# Nanobody variants against PqqD

The target is coenzyme PQQ synthesis protein D (PqqD) from Micrococcus.

Target sequence: MTALRRTHPVAQVLVDDPVCTVVAHVPAGRAVVLQGASEVIWHRLPAAEEPALGASQLAAELAQETGVDVVVLEQQVLDMAADLAEQGLVELL

Starting nanobody, numbered sequentially along the chain: QVQLVETGGGLVQAGGSLRLSCAASGSTSGIFLVGWFRQAPGKEREFVATILWRGGRTYYADSVKGRFTISRDNGKNMVYLQMHSLKPEDTAIYYCAAFVAVPGREGVLEIYWGQGTQVTVSS

A model of the two together, with the target as the first chain:
């Protein structure tokens, strides 16, 4: 069972044209532009000082809200979490 | 590659004003946004303000909104941070940063940092 939360220190900038969230581990040399589903998932993750959220639980909540197949959502959550963890933005617990 | 040089830092009394400048040079065509960040002693570097390279839309941290204005000179690759109503808690090293698109890497930006300029606000 994989649990997720954001790392410290993370800075973000919300942009509304185009709609995206730019996230960086400051003072890192790279930032990630999150759009669409990845942006939605990111904003659901707990902060570093909060209890981690189970990936299956997040997928179930999103499935209930959107009507998208929970199996599809869980795979998207896990794929994004792995990518963001490699970039130092998310903890996998 | 993008090089950034900050100028305009200094000592100012509380309530005063200061204008920081950031000169961008090198390959600027891929810049997505430019921002100002700051770091006080013993604290993490924090977001202050950003401006989108295309369109010029601006975004501010809550702590500076209404007091600071970020702007750019489109013809000169200059970004400015105009600071008004300065407070002792604004004391920090201020960094200019360019967030630049990486060719062939969608969704990833490289961050180029300047060397920083010290702002000190006396009470």
């Amino acid at each position: 069972m994989t649990a997720l939360r954001r790392t410290h220190p993370v800075a973000q900038v919300l942009v509304d044209d185009p709609v995206c969230t730019v996230v960086a581990h400051v003072p890192a040399g790279r930032a990630v532009v999150l759009q669409g589903a990845s942006e939605v998932i990111w904003h659901r993750l707990p902060a570093a000082e909060e209890p981690a959220l189970g990936a299956s639980q997040l997928a179930a909540e999103l499935a209930q809200e959107t009507g998208v197949d929970v199996v599809v959502l869980e795979q998207q959550v896990l794929d994004m979490a792995a990518d963001l963890a490699e970039q130092g933005l998310v903890e996998l617990l | 590659q993008v090089q950034l040089v900050e100028t305009g830092g200094g000592l100012v009394q509380a309530g005063g004003s200061l204008r920081l400048s950031c000169a961008a040079s090198g390959s600027t065509s891929g810049i997505f946004l430019v921002g100002w960040f700051r770091q006080a002693p013993g604290k993490e570097r924090e977001f202050v303000a950003t401006i989108l390279w295309r369109g010029g839309r601006t975004y501010y941290a809550d702590s500076v909104k209404g007091r600071f204005t970020i702007s750019r000179d489109n013809g000169k690759n200059m970004v400015y941070l105009q600071m008004h109503s300065l407070k002792p808690e604004d004391t920090a090293i201020y960094y200019c940063a360019a967030f630049v698109a990486v060719p062939g890497r969608e969704g990833v930006l490289e961050i180029y940092w300047g060397q920083g300029t010290q702002v000190t606000v006396s009470s």

All structures and binding effects described here are computed rather than measured, and may be mistaken.

## Variant 1

Changing the nanobody's Gly107 to Ser, in CDR3, leaves predicted affinity about the same. Gly107 hydrogen-bonds to the target's Val33, backbone to backbone, which serine does equally well. Nearby, the binder's Glu110 picks up a salt bridge to the target's Arg30, with no evident benefit. The starting design remains the template, the best design so far and the basis for the next change.

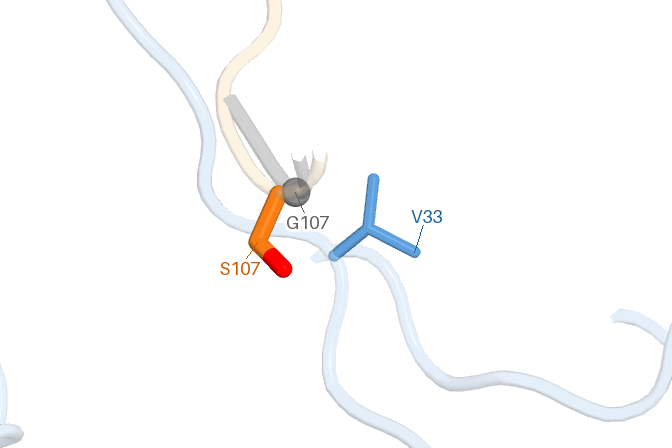
Gly107 to Ser beside the target's Val33, with the old side chain in gray, the new one in orange and target residues in blue. In every panel, a dashed line is a polar contact in that particular model; only those that persist from model to model count as bonds in the text.

## Variant 2

This variant combines Leu33 to Gly and Val34 to Met in CDR1, Gly55 to Asn in CDR2, and Gly107 to Arg. It is predicted to bind better.

Asn55 reaches the backbone of the target's Asp17 with a hydrogen bond that glycine did not make. Arg107 keeps the main-chain bond to the target's Val33 and now also lies against that residue. Neither new CDR1 residue makes a lasting contact. Elsewhere, the binder's Glu44 gains a hydrogen bond to the target's His8, while its Phe99 and Leu109 lose contact with the target's Val22. Asn55 and Arg107 are plausible contributors, but the credit cannot be divided. All four changes enter the template.

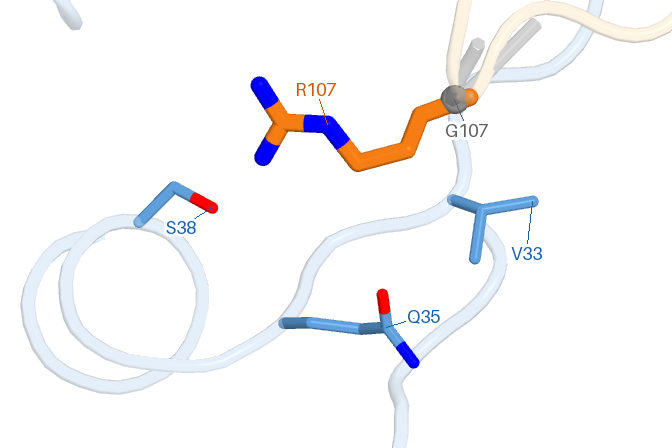
Gly107 to Arg, with the target's Val33, Gln35 and Ser38.

## Variant 3

Ile111 to Trp, in CDR3, is expected to reduce affinity sharply. In the template, Ile111 fits against the target's Gly29, Arg30 and Ala31 and shares a backbone hydrogen bond with Gly29. The variant cannot be placed reliably on the target, so its contacts are unknown. An indole is probably too bulky where the two chains run so close. Ile111 stays.

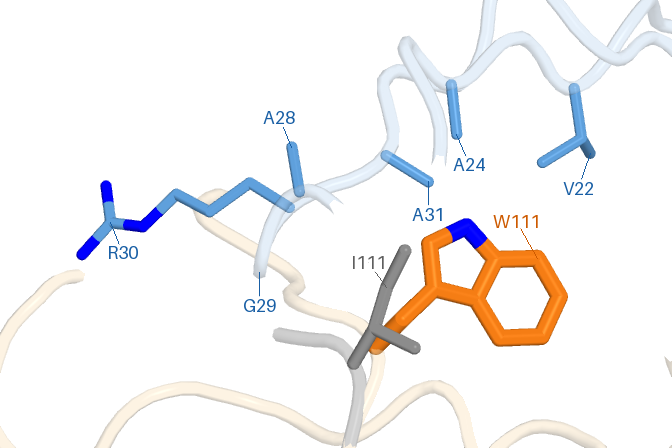
Ile111 to Trp, laid onto the template's pose, near the target's Gly29, Arg30 and Ala31.

## Variant 4

With Gly30 to Ser, Asn55 to Ser, Glu106 to Pro and Arg107 to Gly, predicted affinity decreases steeply, and no dependable binding mode emerges. The changes remove the side chains that met the target's Asp17 and Val33. The binder's Gly30 and Glu106 had no persistent contacts, although proline next to glycine could reshape CDR3. Any of these might be responsible, and none is kept.

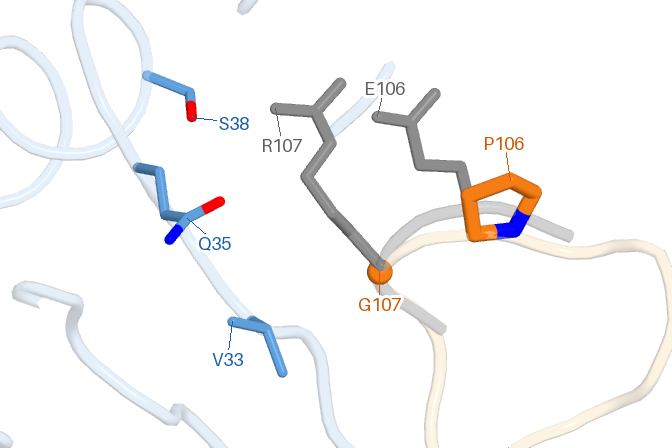
Arg107 to Gly and Glu106 to Pro, with the target's Val33, Gln35 and Ser38.

## Variant 5

Ala101 to Pro, in CDR3, is expected to enhance affinity. Neither residue holds a contact with the target, so the interface offers no direct explanation. Proline restricts its own backbone and may help hold the loop in a shape suited to binding. Pro101 is carried forward.

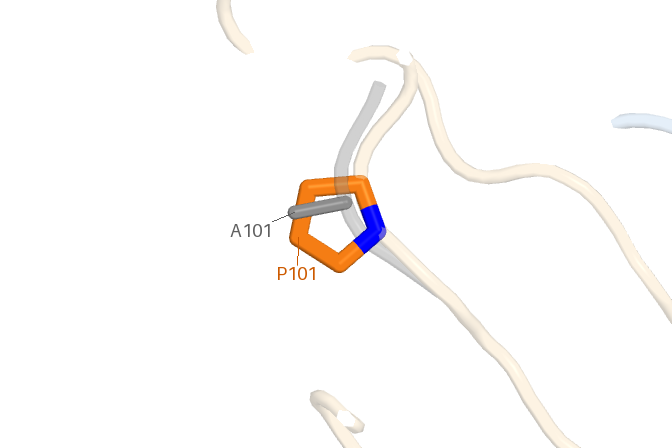
Ala101 to Pro, with no target residue close enough to be drawn.

## Variant 6

Here Leu52 to Phe, Arg54 to Leu and Tyr59 to Trp in CDR2 accompany Leu109 to Trp in CDR3. The variant is predicted to bind far worse, and its position on the target is uncertain.

In the template, Leu52 touches the target's Val15, and Arg54 forms a salt bridge with its Asp17. Tyr59 covers the target's Val13 and Val15 and hydrogen-bonds to its Asp16, while Leu109 sits against its Ala31 and Val33. Enlarging three of these side chains may overcrowd the interface, though no single change can be blamed. The template stands.

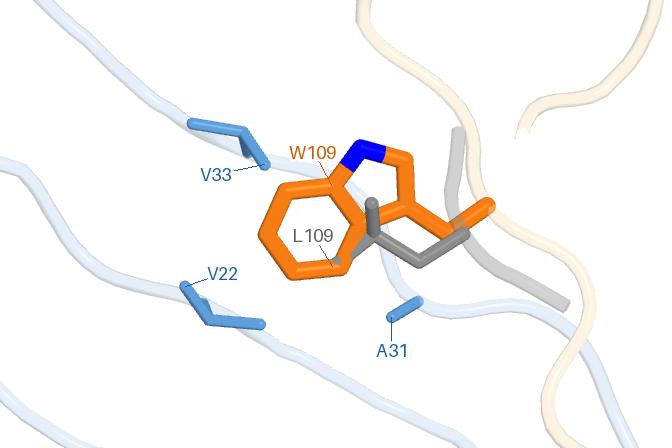
Leu109 to Trp among the target's Val22, Ala31 and Val33.

## Variant 7

Making Thr50 to Trp, Tyr59 to Gly, Arg107 to Leu and Val108 to Leu together causes a large decrease in predicted affinity. Trp50 leans on the target's Val13, which threonine only grazed, and Leu108 rests against the target's Arg30. Leu107 preserves the contacts with the target's Val33 but lacks the hydrogen bond that arginine makes to its Gln35 in the template. Gly59 loses everything the tyrosine did at the target's Val13, Val15 and Asp16. That looks the likeliest cause, though it is not isolated here. The set is discarded.

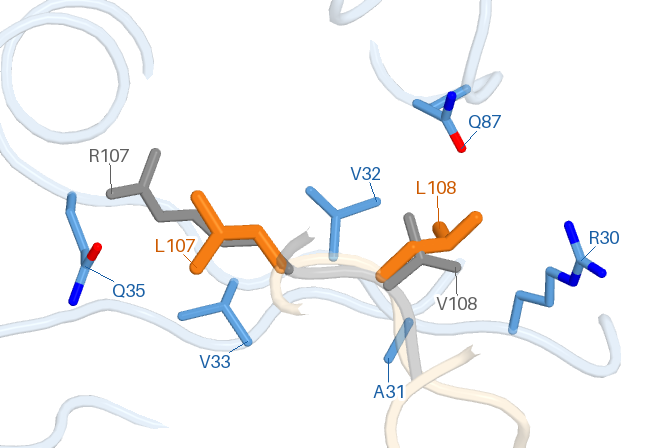
Arg107 to Leu and Val108 to Leu, with target residues including Arg30, Val33, Gln35 and Gln87.

## Variant 8

The single CDR2 change Arg57 to Trp is predicted to make binding much worse. Arg57 forms salt bridges with the target's Asp16 and Asp17. Tryptophan lies against the same residues but cannot balance their charge, and the binder's Tyr59 also loses its hydrogen bond to that Asp16. This acidic loop appears to need a charged partner, for which a broad ring is a poor substitute. Arg57 is retained.

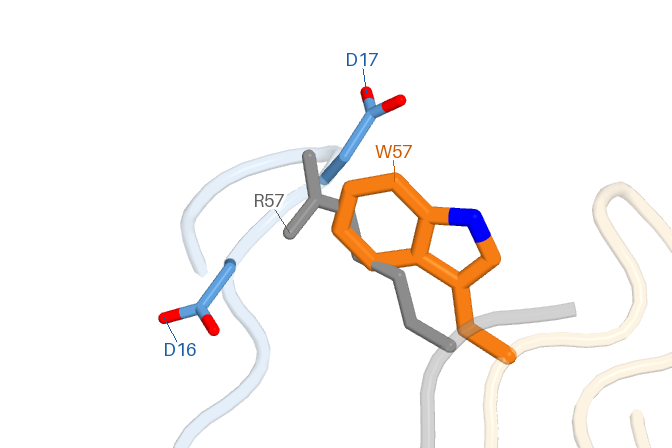
Arg57 to Trp beside the target's Asp16 and Asp17.

## Variant 9

Phe32 to Arg, in CDR1, greatly decreases predicted affinity. The template's phenylalanine rests on the target's Val22, and with arginine there is no trustworthy model of the complex. A charge beside this nonpolar strand would be costly to shield from water, and the ring may also support the nanobody's own loops. The template keeps Phe32.

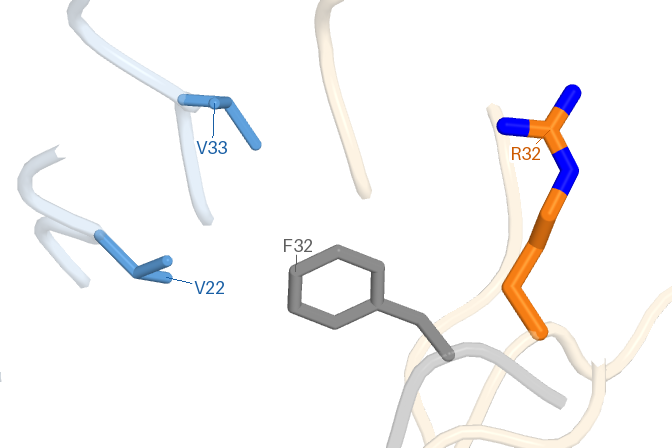
Phe32 to Arg near the target's Val22 and Val33.

## Variant 10

Asn55 to Arg, Arg57 to Lys, Arg107 to Tyr and Val108 to Arg are jointly expected to reduce affinity severely. The variant finds no convincing placement. Lysine keeps the charge facing the target's Asp16 and Asp17 but has less reach and hydrogen-bonding capacity than arginine. Arg55 replaces the asparagine bonded to that loop, Tyr107 replaces the arginine bonded to the target's Gln35, and Arg108 could be repelled by the target's Arg30. These possibilities cannot be separated, and the template is unchanged.

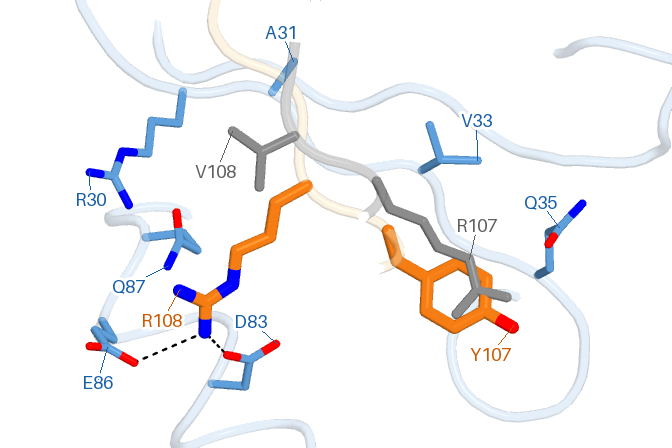
Arg107 to Tyr and Val108 to Arg, with target residues including Arg30, Val33, Gln35 and Gln87.

## Variant 11

The Leu109 to Ile variant is predicted to bind far worse. Leu109 hydrogen-bonds through its backbone to the target's Ala31, while its side chain lies over that residue and the target's Val33. The isoleucine version yields no reliable complex. Since the two residues are isomers, shape is the likely issue: isoleucine branches right beside the backbone, where it may crowd the target strand. Leu109 stays.

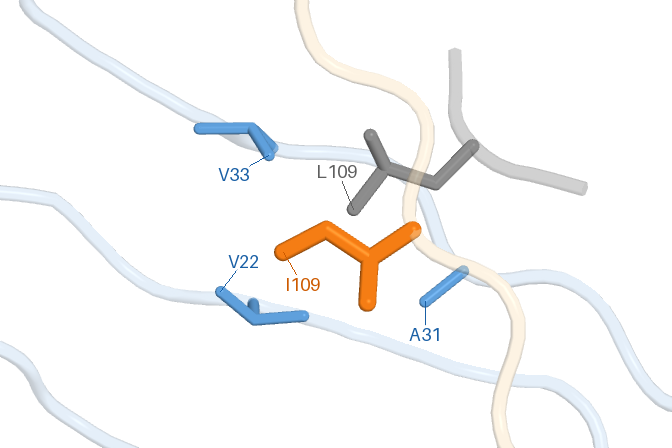
Leu109 to Ile with the target's Val22, Ala31 and Val33.

## Variant 12

With Leu52 to Ile, in CDR2, predicted affinity is essentially unchanged. Leucine touches the target's Val15, whereas isoleucine makes no sustained contact. This interaction seems dispensable, perhaps because the binder's Tyr59 covers the same valine. The template retains Leu52.

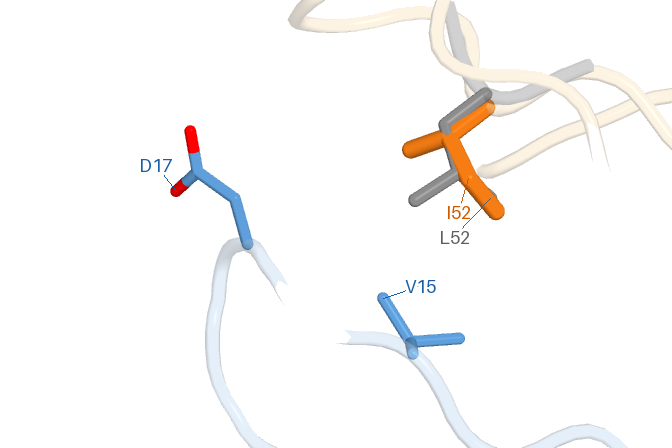
Leu52 to Ile near the target's Val15 and Asp17.

## Variant 13

Val108 to Leu, now made alone, increases predicted affinity. Valine only brushed the target's Arg30, Ala31 and Gln87, while the longer leucine settles against Gln87, on a helix. CDR3 adjusts around it: Val102 meets the target's Arg30, Arg107 loses its side-chain packing with the target's Val33, and Ile111 lets go of the target's Gly29.

The extra reach plausibly outweighs those losses. It also suggests that the other changes in variant 7 caused that decline. Leu108 joins the template.

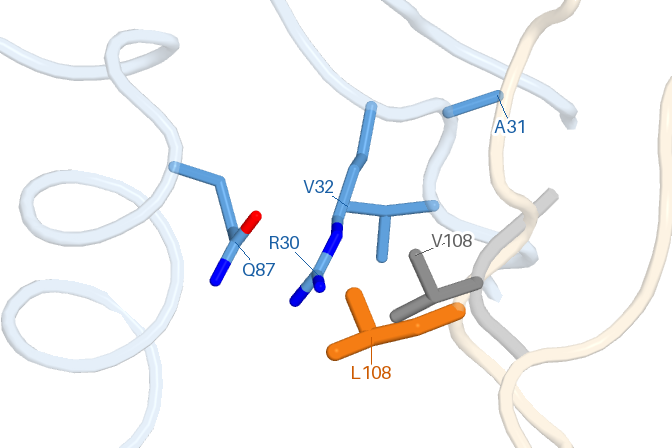
Val108 to Leu with the target's Arg30, Ala31, Val32 and Gln87.

## Variant 14

A variant carrying Phe32 to Met, Tyr59 to Leu, Arg107 to Gly and Leu109 to Asn is predicted to bind much worse, with no well-defined complex. Leucine at 59 lacks the hydroxyl to bond with the target's Asp16, and asparagine at 109 would bring a polar group to the target's nonpolar Ala31 and Val33. These seem more serious than the other changes, since Phe32 now only skims the target and Arg107 bonds through its backbone, but that is an inference. None is adopted.

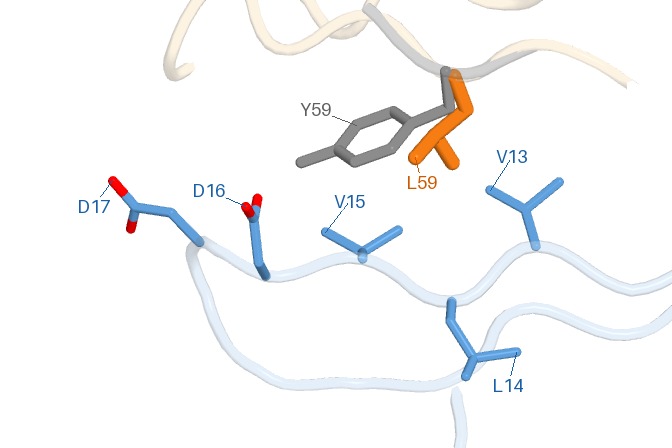
Tyr59 to Leu, laid onto the template's pose, beside target residues Val13 through Asp17.

## Variant 15

Arg54 to Ser, in CDR2, makes little difference to predicted affinity. The salt bridge to the target's Asp17 disappears, while the binder's Phe32 and Leu108 gain contacts with the target's Val33 and Arg30, respectively. Those may compensate, or Arg57 may already satisfy the acidic loop. Either way, this arginine appears less important than Arg57. The template stays as it is.

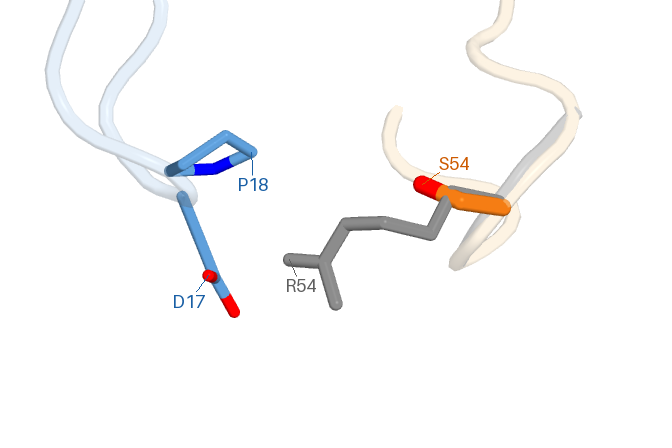
Arg54 to Ser near the target's Asp17 and Pro18.

## Variant 16

Predicted affinity decreases drastically with Tyr59 to Arg. The tyrosine lays its ring over the target's Val13 and Val15 and hydrogen-bonds to its Asp16, including the backbone. With arginine, the binding mode is unresolved. A positive charge might suit the aspartate, but a flexible, charged side chain probably covers the valines poorly. Tyr59 remains.

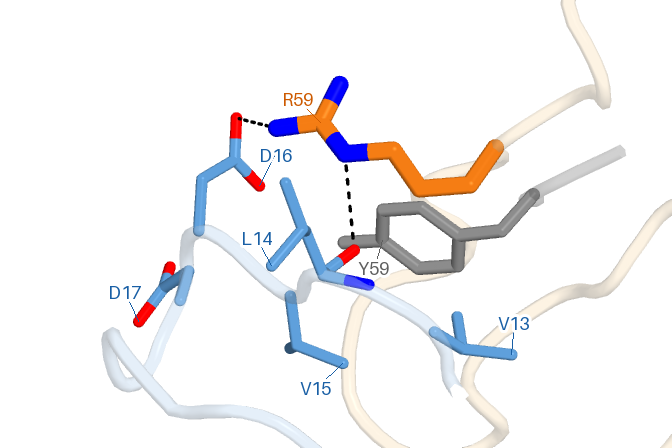
Tyr59 to Arg alongside target residues Val13 through Asp17.

## Variant 17

Leu109 to Val is expected to reduce affinity greatly, and the variant cannot be positioned with confidence. Valine branches beside the backbone, as isoleucine does, and is shorter than the leucine that spans the target's Ala31 and Val33. Both results suggest that this site needs leucine's shape as well as its hydrophobicity. Leu109 is kept.

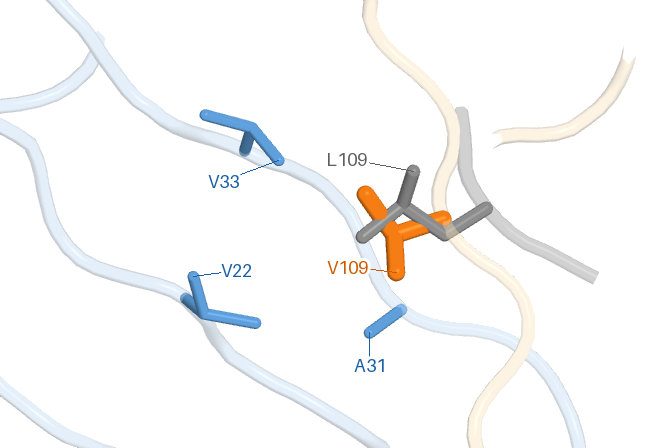
Leu109 to Val with the target's Val22, Ala31 and Val33.

## Variant 18

After Asn55 to Tyr, the nanobody is predicted to bind far worse. The ring lies against the target's Asp17, but asparagine's hydrogen bond to that backbone is gone. The binder's Arg54 loses its salt bridge to the same aspartate, and Arg57 no longer presses against it. New contacts elsewhere, including Phe32 with the target's Val22, do not compensate. The bulky ring seems to disturb the polar network that the small amide fits into. Asn55 stays.

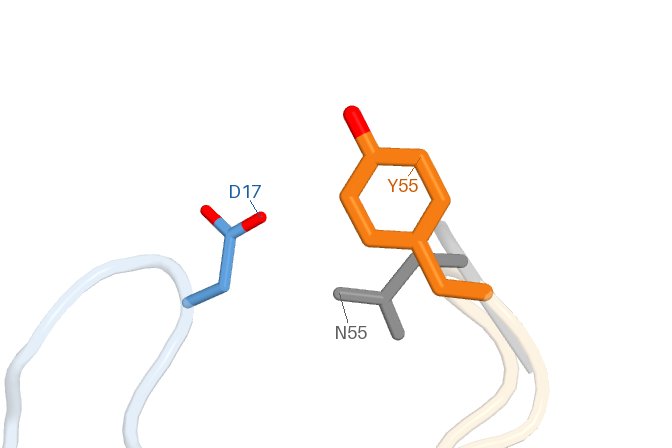
Asn55 to Tyr beside the target's Asp17.

## Variant 19

Together, Gly30 to Ser, Gly33 to Ala, Asn55 to Ser and Arg107 to Gly are expected to reduce affinity substantially. The two CDR1 positions remain out of contact, and Gly107 keeps the backbone bond to the target's Val33. Ser55, however, makes no bond to the target's Asp17, and Arg54 loses its salt bridge there. The binder's Ile111 regains the target's Gly29, but this is not enough.

A weaker hold on the acidic loop would fit variant 18, although the other changes may contribute. Variant 4 shared three of these changes, so its decline need not have come from Pro106. The template is retained.

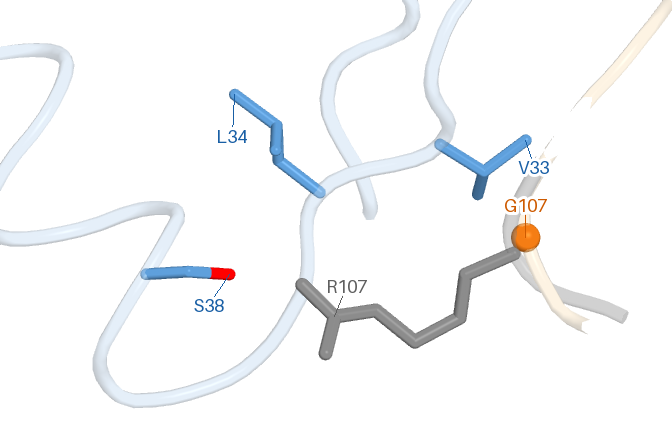
Arg107 to Gly with the target's Val33, Leu34 and Ser38.

## What PqqD wants from a binder

The best design is variant 13, which carries Leu33 to Gly, Val34 to Met, Gly55 to Asn, Ala101 to Pro, Gly107 to Arg and Val108 to Leu. It is predicted to bind far better than the starting nanobody, with moderate confidence in the modelled interface.

Final sequence: QVQLVETGGGLVQAGGSLRLSCAASGSTSGIFGMGWFRQAPGKEREFVATILWRNGRTYYADSVKGRFTISRDNGKNMVYLQMHSLKPEDTAIYYCAAFVPVPGRERLLEIYWGQGTQVTVSS

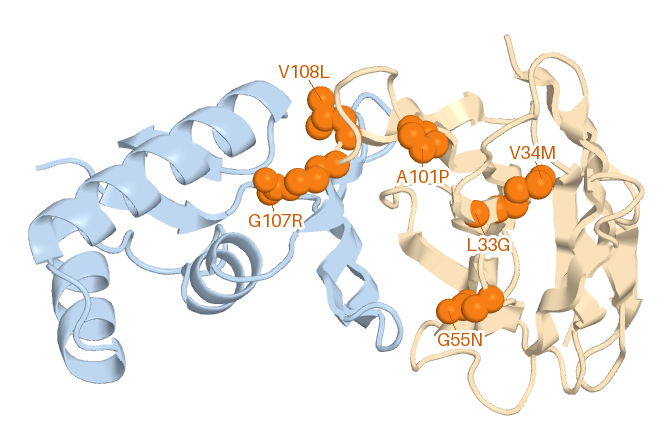
The final complex, with the target in pale blue, the binder in pale orange and side chains that differ from the start as orange spheres.

At the target's Val13 to Asp17, the predictions favor a CDR2 that matches both the nonpolar strand and the acidic loop. Tyr59 supplies a ring for the valines and hydrogen bonding for Asp16, Arg57 supplies positive charge, and Asn55 offers a compact amide to the backbone. The binder's positions 52 and 54 are more forgiving.

Along the target's Arg30 to Val33, they favor a CDR3 that pairs through its backbone at 107 and 109, with leucine at 109 and a modest aliphatic side chain, isoleucine, at 111. Leucine at 108 reaches the target's Gln87, and proline at 101 helps without touching the target. In CDR1, phenylalanine is preferred to arginine at 32. Framework residues Phe37, Glu44, Arg45, Phe47 and Trp113 complete the interface around the target's His8, Pro9, Val13, Val26 and Pro27, but were never varied.

The predictions argue against large aromatics at binder positions 55, 57 and 111, positive charge at 32 and 59, and branching next to the backbone at 109.